The target is a cupin domain-containing protein from a Saprospiraceae bacterium.

Target sequence: MNVIIHEINEKLKTSDHPVARIFYKSGDSKILLIGFLKGMTLAQHKTHVPAMLVVLSGEVKYIQENKILVLHKYDSQDIPLEVKHEVFAEADSLCMLIKC

Starting minibinder: NKHYSEGEQRLIRLDKKLDKELAKKEPDFLKIAQILNHIILYGLVEFDDADDFIEKLLKRVIRKLKKEKGSFGKDKVSQMTKVLDFAESSLNR

Folding the sequences together gives this model.
């Protein structure tokens, strides 16, 4: 198991929020891993760079003002700049957030 | 005038909450860990340039925990320090 994924899983045991870590960083690009337990929410926020959310395992709901999508394993969703959105875990989930 | 975005205001509130817990005579390590993970979560998600802020924050907390290890029990402080050192090193990958 990747050491970053292992740390995320360990921290989730005592966390009341999702757990995020840098998985890869090069130049201006970052890839985050974000772990969720069922029922956790990445509360409403926005990003200031282009991003894409990818579900590696589990199932999450992507919520923005006029759009609600259920994302399953290997689904991806582009995150528009400066648009408030929220992510809710329907199941224990691991997501990748690609920022570039 | 200084104007803080909603994301910046969240991090400021969390940092103040963290400082308040760290200032207690007997801080709650579970609460400290939860606040730190909360700061890291939104710092990384909402900002491109939070790496330095988060790194400095983790170093400050580690430094304070090392000073207090006699008060909290050496094993607990050592475990928390190792966990925080690992989290800090992952910011520089």
């Amino acid at each position: 198991m990747n050491v970053i994924i292992h740390e995320i899983n360990e921290k989730l045991k005592t966390s009341d929020h999702p757990v995020a870590r840098i998985f890869y960083k090069s130049g201006d690009s970052k890839i985050l891993l974000i772990g969720f337990l069922k029922g956790m929410t990445l509360a409403q926020h926005k990003t200031h760079v282009p991003a894409m959310l990818v579900v590696l395992s589990g199932e999450v709901k992507y919520i923005q003002e006029n759009k609600i999508l259920v994302l399953h394993k290997y689904d991806s969703q582009d995150i528009p700049l400066e648009v408030k959105h929220e992510v809710f875990a329907e199941a224990d989930s691991l997501c990748m957030l690609i920022k570039c | 005038n200084k104007h803080y975005s909603e994301g910046e205001q969240r991090l400021i509130r969390l940092d103040k909450k963290l400082d308040k817990e760290l200032a207690k005579k007997e801080p709650d390590f579970l609460k400290i860990a939860q606040i730190l993970n909360h700061i890291i979560l939104y710092g990384l998600v909402e900002f491109d340039d939070a790496d330095d802020f988060i790194e400095k924050l983790l170093k400050r907390v580690i430094r304070k925990l090392k000073k207090e290890k006699g008060s909290f029990g050496k094993d607990k402080v050592s475990q928390m320090t190792k966990v925080l050192d690992f989290a800090e090193s992952s910011l520089n990958r």

Every structure and binding outcome here comes from computation, with no experimental measurement behind it.

The first mutant carries p.His38Glu, and predicted binding improves. Position 38 is in the binder's second helix, where the original histidine simply rests against the target's His17. Glutamate keeps that contact and adds a hydrogen bond to the same residue. A carboxylate is a good acceptor for an imidazole NH, so the new bond is a likely source of the gain. This mutant becomes the current lead.

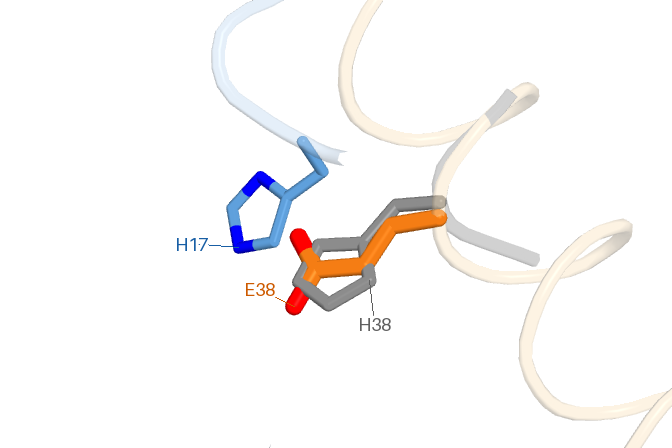
Close-up of p.His38Glu beside the target's His17, with the old side chain in gray, the new one in orange and target residues in blue. Only one of the repeated predictions is pictured each time, with dashes for its possible hydrogen bonds; the description keeps to bonds found in a majority of the models.

What happens to predicted binding with p.Leu41Phe, p.Glu46Val and p.Asp51Leu together is that it drops sharply. In the current lead, Leu41 of helix 2 sits against the target's Pro18, Ala20 and Leu42, while Glu46 lies against the target's His45. Asp51, in helix 3, forms salt bridges with the target's Lys25 and Lys30. The mutant cannot be placed on the target reliably, so there are no new contacts to compare. Phenylalanine may crowd the space that leucine fills, and a leucine at 51 cannot pair with lysines, but the blame can't be assigned to any one swap. None is kept.

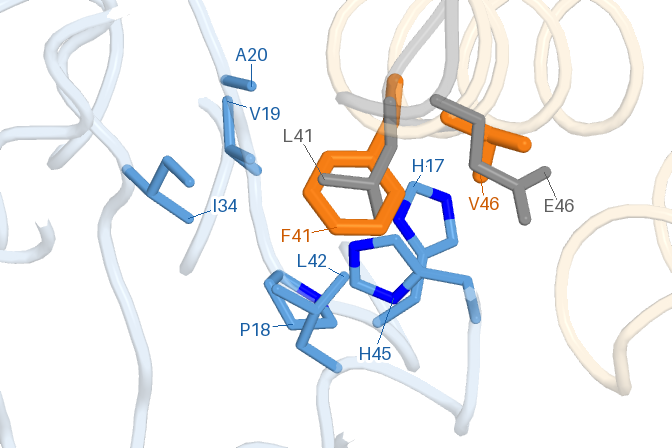
Close-up of p.Leu41Phe and p.Glu46Val, with target residues including Pro18, Ala20, Leu42 and His45.

The helix 1 swap p.Arg10Val in the binder greatly weakens modelled binding to the target. Arg10 hydrogen-bonds to the backbone of the target's Gln44, whereas valine, short and nonpolar, makes no lasting contact. The effect spreads to helix 2. The binder's Tyr42 loses both its packing against the target's Leu42 and its hydrogen bond to the Ala43 backbone, and the binder's Gln34 comes away from the target's Asp16. This suggests that the arginine helps seat the neighboring helix as well as making its own bond. Arg10 stays.

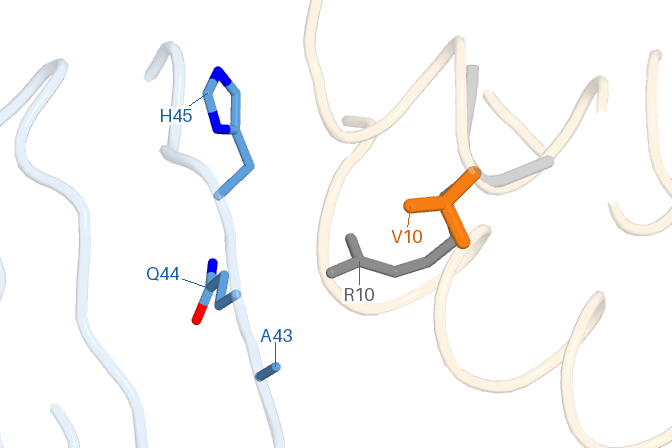
Close-up of p.Arg10Val with the target's Ala43, Gln44 and His45.

With p.Glu88Thr, predicted binding holds about level. This position is in the binder's fourth helix, and neither glutamate nor threonine has a persistent contact with the target. Removing a negative charge and shortening the side chain here apparently matters little to the interface. The current lead keeps Glu88.

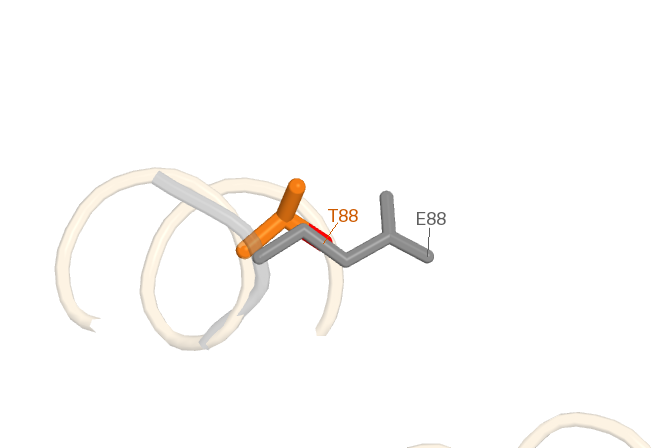
Close-up of p.Glu88Thr, with no target residue near enough to be drawn.

Next comes p.Tyr42Arg, and computed binding goes down. The binder's Tyr42, in helix 2, both packs against the target's Leu42 and hydrogen-bonds to the backbone of its Ala43. Arginine only grazes Ala43. It has hydrogen-bond donors to spare, but its flexible, charged side chain is probably a poor substitute for an aromatic ring beside a leucine. The bond from the binder's Arg10 to the target's Gln44 disappears too. Since changing Arg10 also disturbs Tyr42, the two seem to support each other on this target loop. The swap is dropped.

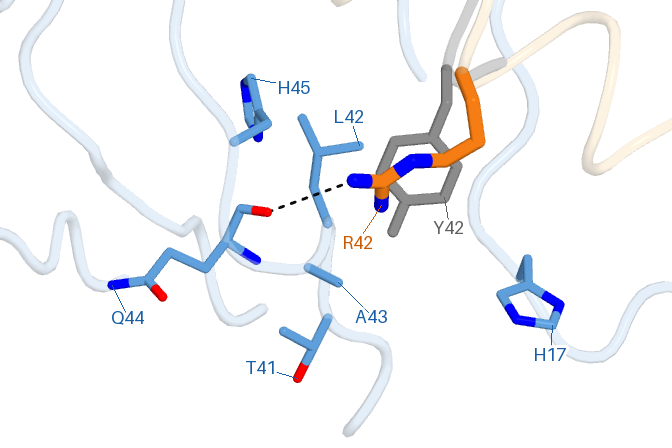
Close-up of p.Tyr42Arg, with target residues including Leu42, Ala43 and Gln44.

The helix 2 swap p.Glu38Asn in the binder leaves predicted binding essentially as is. Like glutamate, asparagine lies against the target's His17 and hydrogen-bonds to it, despite being shorter and neutral. That refines the lesson of the first mutant: the negative charge seems dispensable, and what the two residues share is the hydrogen bond that histidine does not make here. With nothing gained, Glu38 remains in the current lead.

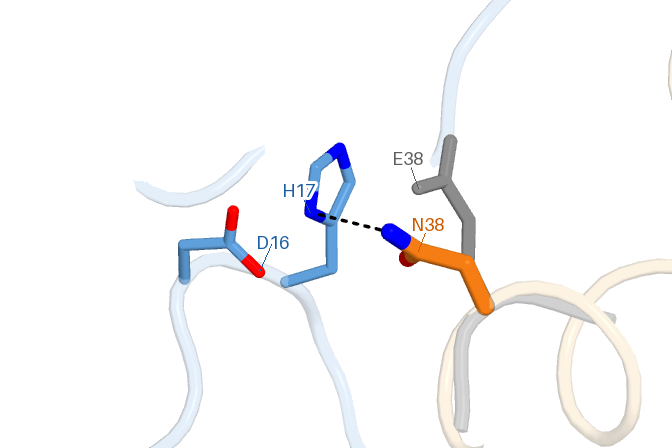
Close-up of p.Glu38Asn with the target's Asp16 and His17.

For p.Arg93His, the prediction is that binding holds. Arg93 is the binder's last residue, in a loop beyond helix 4, and it only brushes the target's Arg21 and Ile22. Histidine has no consistent contact at all. So faint a touch from a chain end presumably contributes little, which would explain why losing it goes unnoticed. The current lead is unchanged.

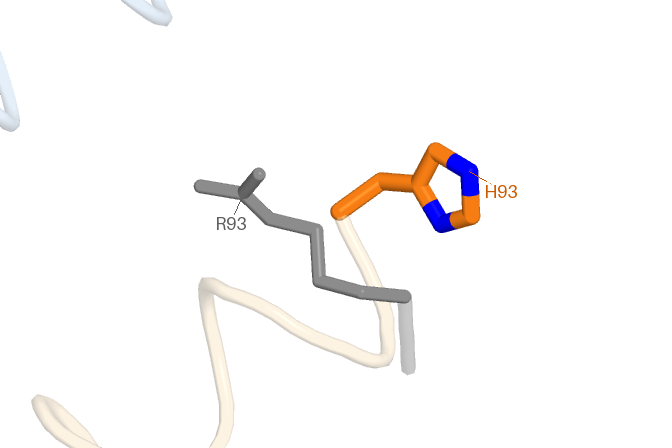
Close-up of p.Arg93His, with the earlier binder overlaid on the new pose and no target residue near enough to be drawn.

What happens to modelled binding with p.Leu44Asn is that it goes down. Leu44, late in the binder's helix 2, nestles against the target's Ala20, Arg21, Ile22 and Leu32, and its backbone hydrogen-bonds to the target's Lys99. Asparagine keeps the backbone bond and still meets Ile22 and Leu32, but loses Ala20 and Arg21. Farther along the interface, the binder's Gln34 no longer packs against the target's Asp16. The likely problem is that a smaller, polar amide covers this largely hydrophobic strand surface poorly, and it finds no new hydrogen bond in compensation. Leu44 is retained.

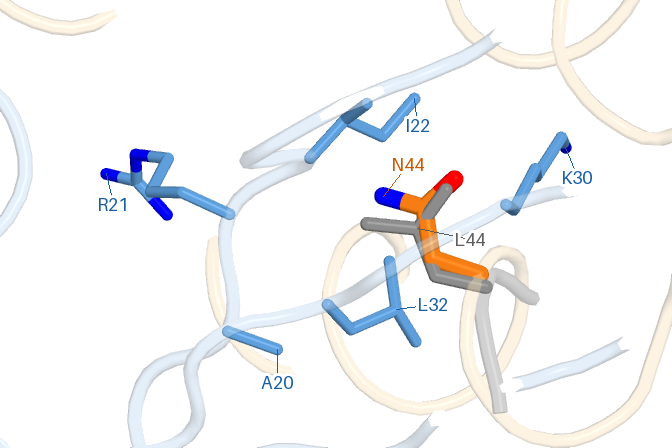
Close-up of p.Leu44Asn, with target residues including Ala20, Arg21, Ile22 and Leu32.

The combination of p.Leu41Ile, p.Leu44Thr and p.Phe47Met in the binder severely weakens predicted binding. In the current lead, the two helix 2 leucines cover a patch formed mainly by the target's Pro18, Ala20, Ile22, Leu32 and Leu42. Phe47, in the loop after that helix, hydrogen-bonds through its backbone to the target's Lys99. No trustworthy bound arrangement emerges for the mutant. Isoleucine and threonine both branch close to the backbone, which changes their shape and suits a helix less well, and threonine is also smaller and more polar than leucine. That fits the asparagine result at 44, though this mutant isolates none of its swaps. All are discarded.

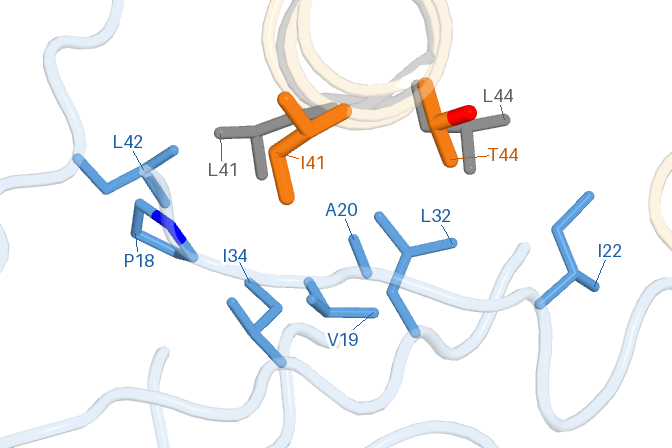
Close-up of p.Leu44Thr and p.Leu41Ile, with target residues including Pro18, Ala20, Ile22, Leu32 and Leu42.

With p.Val45Gln, p.Asp51Glu and p.Phe86Asp combined, predicted binding worsens dramatically. Beforehand, Val45 in the binder's helix 2 presses against the target's Leu42 and His45, with a backbone hydrogen bond to Lys99. The binder's Asp51 pairs with the target's Lys25 and Lys30, and Phe86 in helix 4 lies against the target's Lys11. The mutant's position on the target is too uncertain to read contacts from. Two hydrophobic side chains become polar or charged, which could upset the interface or the binder's own fold. Glutamate preserves the charge at 51 but changes its reach, and its separate effect is unknown. The current lead stands.

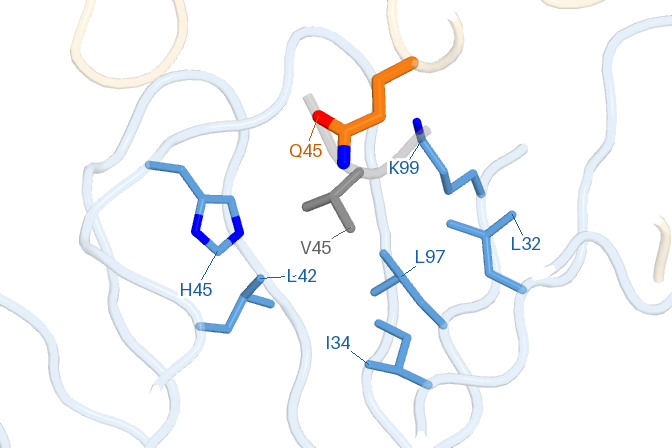
Close-up of p.Val45Gln, with the mutant overlaid on the earlier design's pose and target residues including Leu42, His45 and Lys99.

With p.Ala33Asp, computed binding goes up. Ala33, in the earlier part of the binder's helix 2, has no sustained contact with the target. Aspartate reaches Lys11 on the target's helix, packing against it and forming a salt bridge. An idle position thus gains a partner of opposite charge without giving up any contact, which plausibly accounts for the improvement. This mutant, carrying Glu38 and Asp33, is now the current lead.

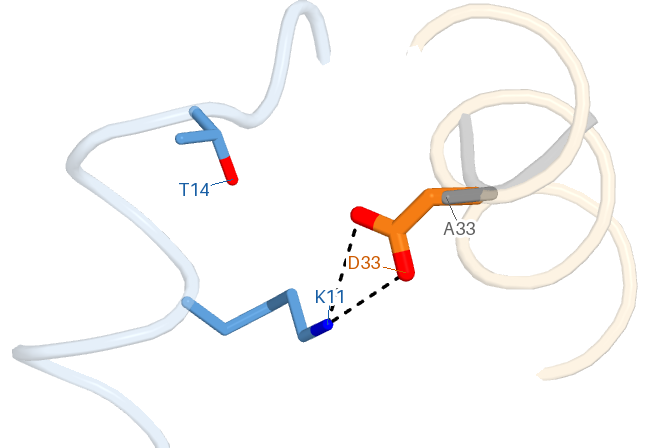
Close-up of p.Ala33Asp with the target's Lys11 and Thr14.

The swap p.Glu46Gln, at the end of the binder's helix 2, leaves expected binding much as it is. Glutamine has nearly the same shape as glutamate and rests against the target's His45 in the same way, so this contact seems not to need a charge. The adjoining binder loop trades contacts: Phe47 picks up packing against the target's His48, while Asp48 loses its salt bridge with the target's Lys99. These changes may roughly cancel. Glu46 stays.

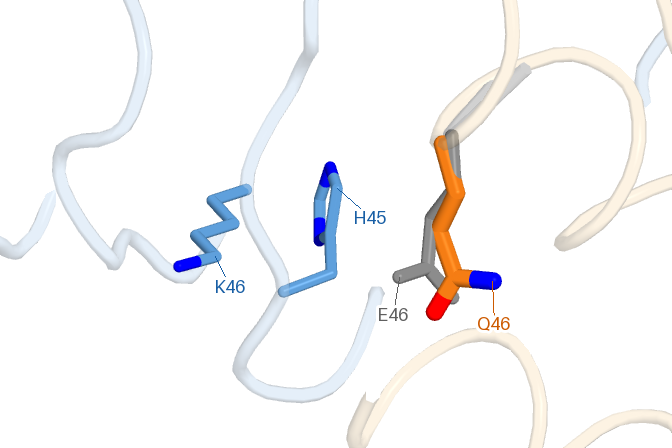
Close-up of p.Glu46Gln with the target's His45 and Lys46.

Back at the binder's C-terminus, the mutant is p.Arg93Lys, and predicted binding holds. In the current lead, Arg93 just skims the target's Val3, Ile4 and Ile22. Lysine instead forms a salt bridge with the target's Glu7. That looks like progress, but an ion pair at a mobile chain end may be worth little when water competes for both charges. Arginine, histidine and lysine all fare similarly here, and the swap is not carried forward.

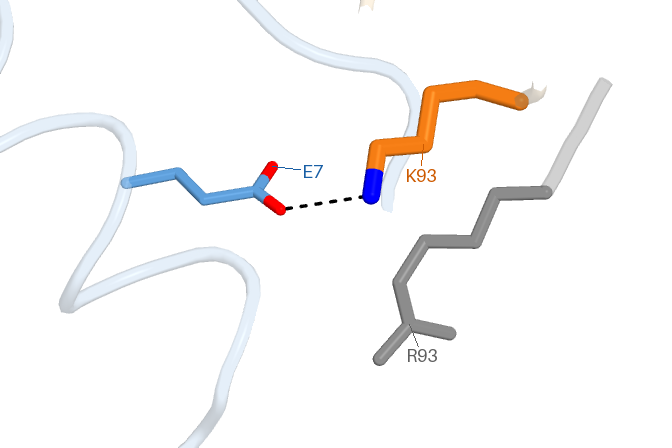
Close-up of p.Arg93Lys with the target's Glu7, the earlier binder overlaid on the new pose.

What happens to predicted binding with p.Arg10Gln is that it falls. The hydrogen bond from the binder's helix 1 to the backbone of the target's Gln44 is lost, and glutamine settles on no other target residue. Since glutamine can donate hydrogen bonds, polarity alone is evidently insufficient. Taken with the valine mutant, this suggests that the position needs arginine's long reach, and perhaps its charged guanidinium group. The current lead keeps Arg10.

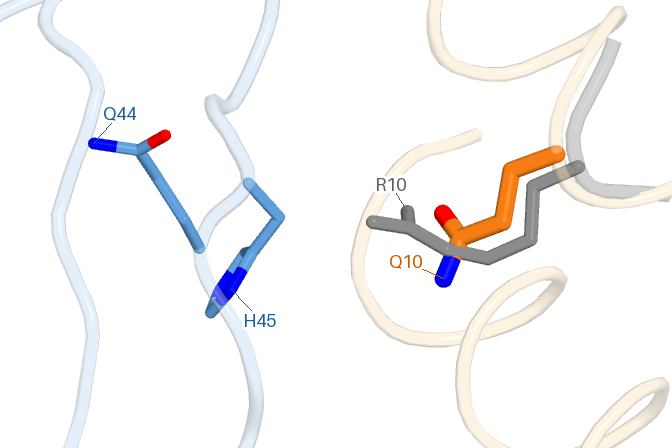
Close-up of p.Arg10Gln with the target's Gln44 and His45.

The set of p.Asp33Ser, p.Gln79Glu and p.Ser90Ile in the binder strengthens modelled binding to the target. At 33, the salt bridge and packing with the target's Lys11 give way to a hydrogen bond from serine to the same lysine. Position 79, in helix 4, makes no regular target contact before or after. Later in that helix, Ser90 has no partner, whereas isoleucine packs against the target's Arg21, whose long side chain offers a nonpolar stretch. That added packing is a tempting explanation, but the swaps arrive together and none can be credited alone. All three pass into the current lead.

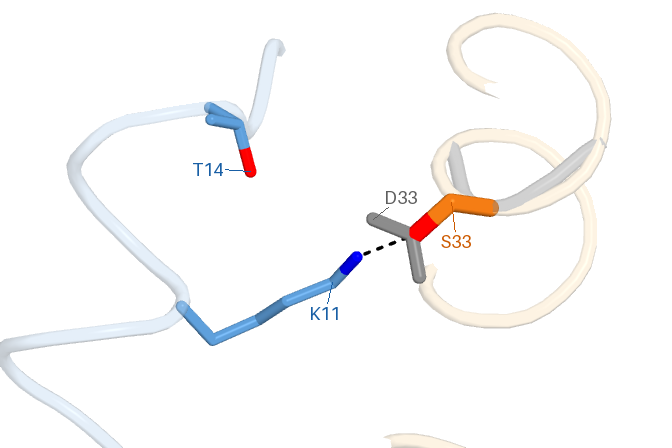
Close-up of p.Asp33Ser with the target's Lys11 and Thr14.

With p.Gln34Arg, predicted binding is about the same. Gln34, in the binder's helix 2, hydrogen-bonds to the backbone of the target's Thr14 and lies against its Asp16, and arginine reproduces both interactions. One might expect a salt bridge with Asp16, but none appears. Either long hydrogen-bond donor seems able to do the job, and Gln34 is kept.

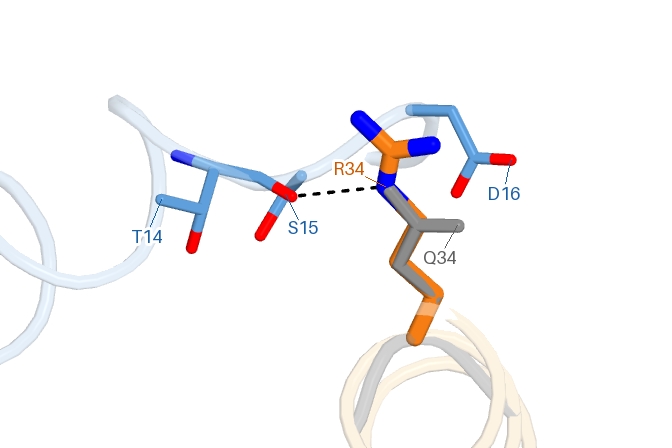
Close-up of p.Gln34Arg with the target's Thr14, Ser15 and Asp16.

The best design overall differs from the start by p.Ala33Ser (by way of aspartate), p.His38Glu, p.Gln79Glu and p.Ser90Ile. Its predicted binding is far better than that of the starting minibinder, and its interface is modelled with confidence.

Final minibinder: NKHYSEGEQRLIRLDKKLDKELAKKEPDFLKISQILNEIILYGLVEFDDADDFIEKLLKRVIRKLKKEKGSFGKDKVSEMTKVLDFAESILNR

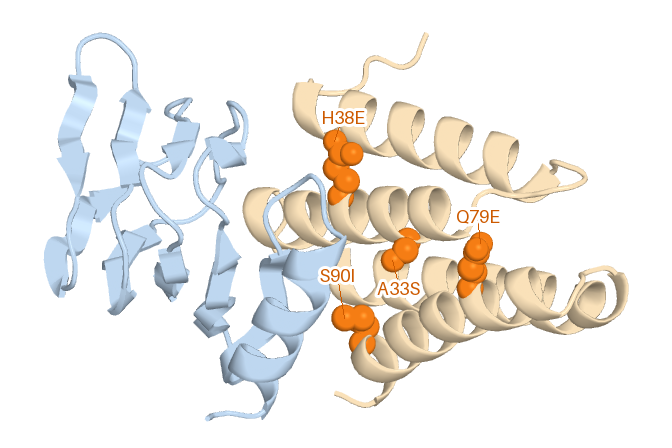
The whole final complex, with the target in pale blue, the binder in pale orange and side chains that differ from the start as orange spheres.

For this target, the predictions favor a binder whose helix 2 lays hydrophobic side chains, Leu41, Leu44 and Val45, across the target's Pro18, Ala20, Ile22, Leu32 and Leu42. Of these, only Leu44 is tested alone. They also favor arginine at 10 and tyrosine at 42, which together hold the backbone of the target's Ala43 and Gln44. The binder's backbone at 44, 45 and 47 bonds to the target's Lys99, while Asp48 and Asp51 meet the target's Lys99, Lys25 and Lys30, although those aspartates are never varied on their own.

Around that core, the models favor a hydrogen-bond partner for the target's His17 at binder position 38 (glutamate or asparagine), a small polar or acidic residue at 33 for the target's Lys11, and a long donor at 34 for the target's Thr14 backbone. Isoleucine at 90, against the target's Arg21, belongs to a favorable combination. Binder positions 46, 88 and 93 tolerate the single swaps tried but gain nothing from them. What the predictions disfavor is shortening Arg10, replacing Tyr42 with arginine, putting a small polar residue at 44, or changing several core contacts at once.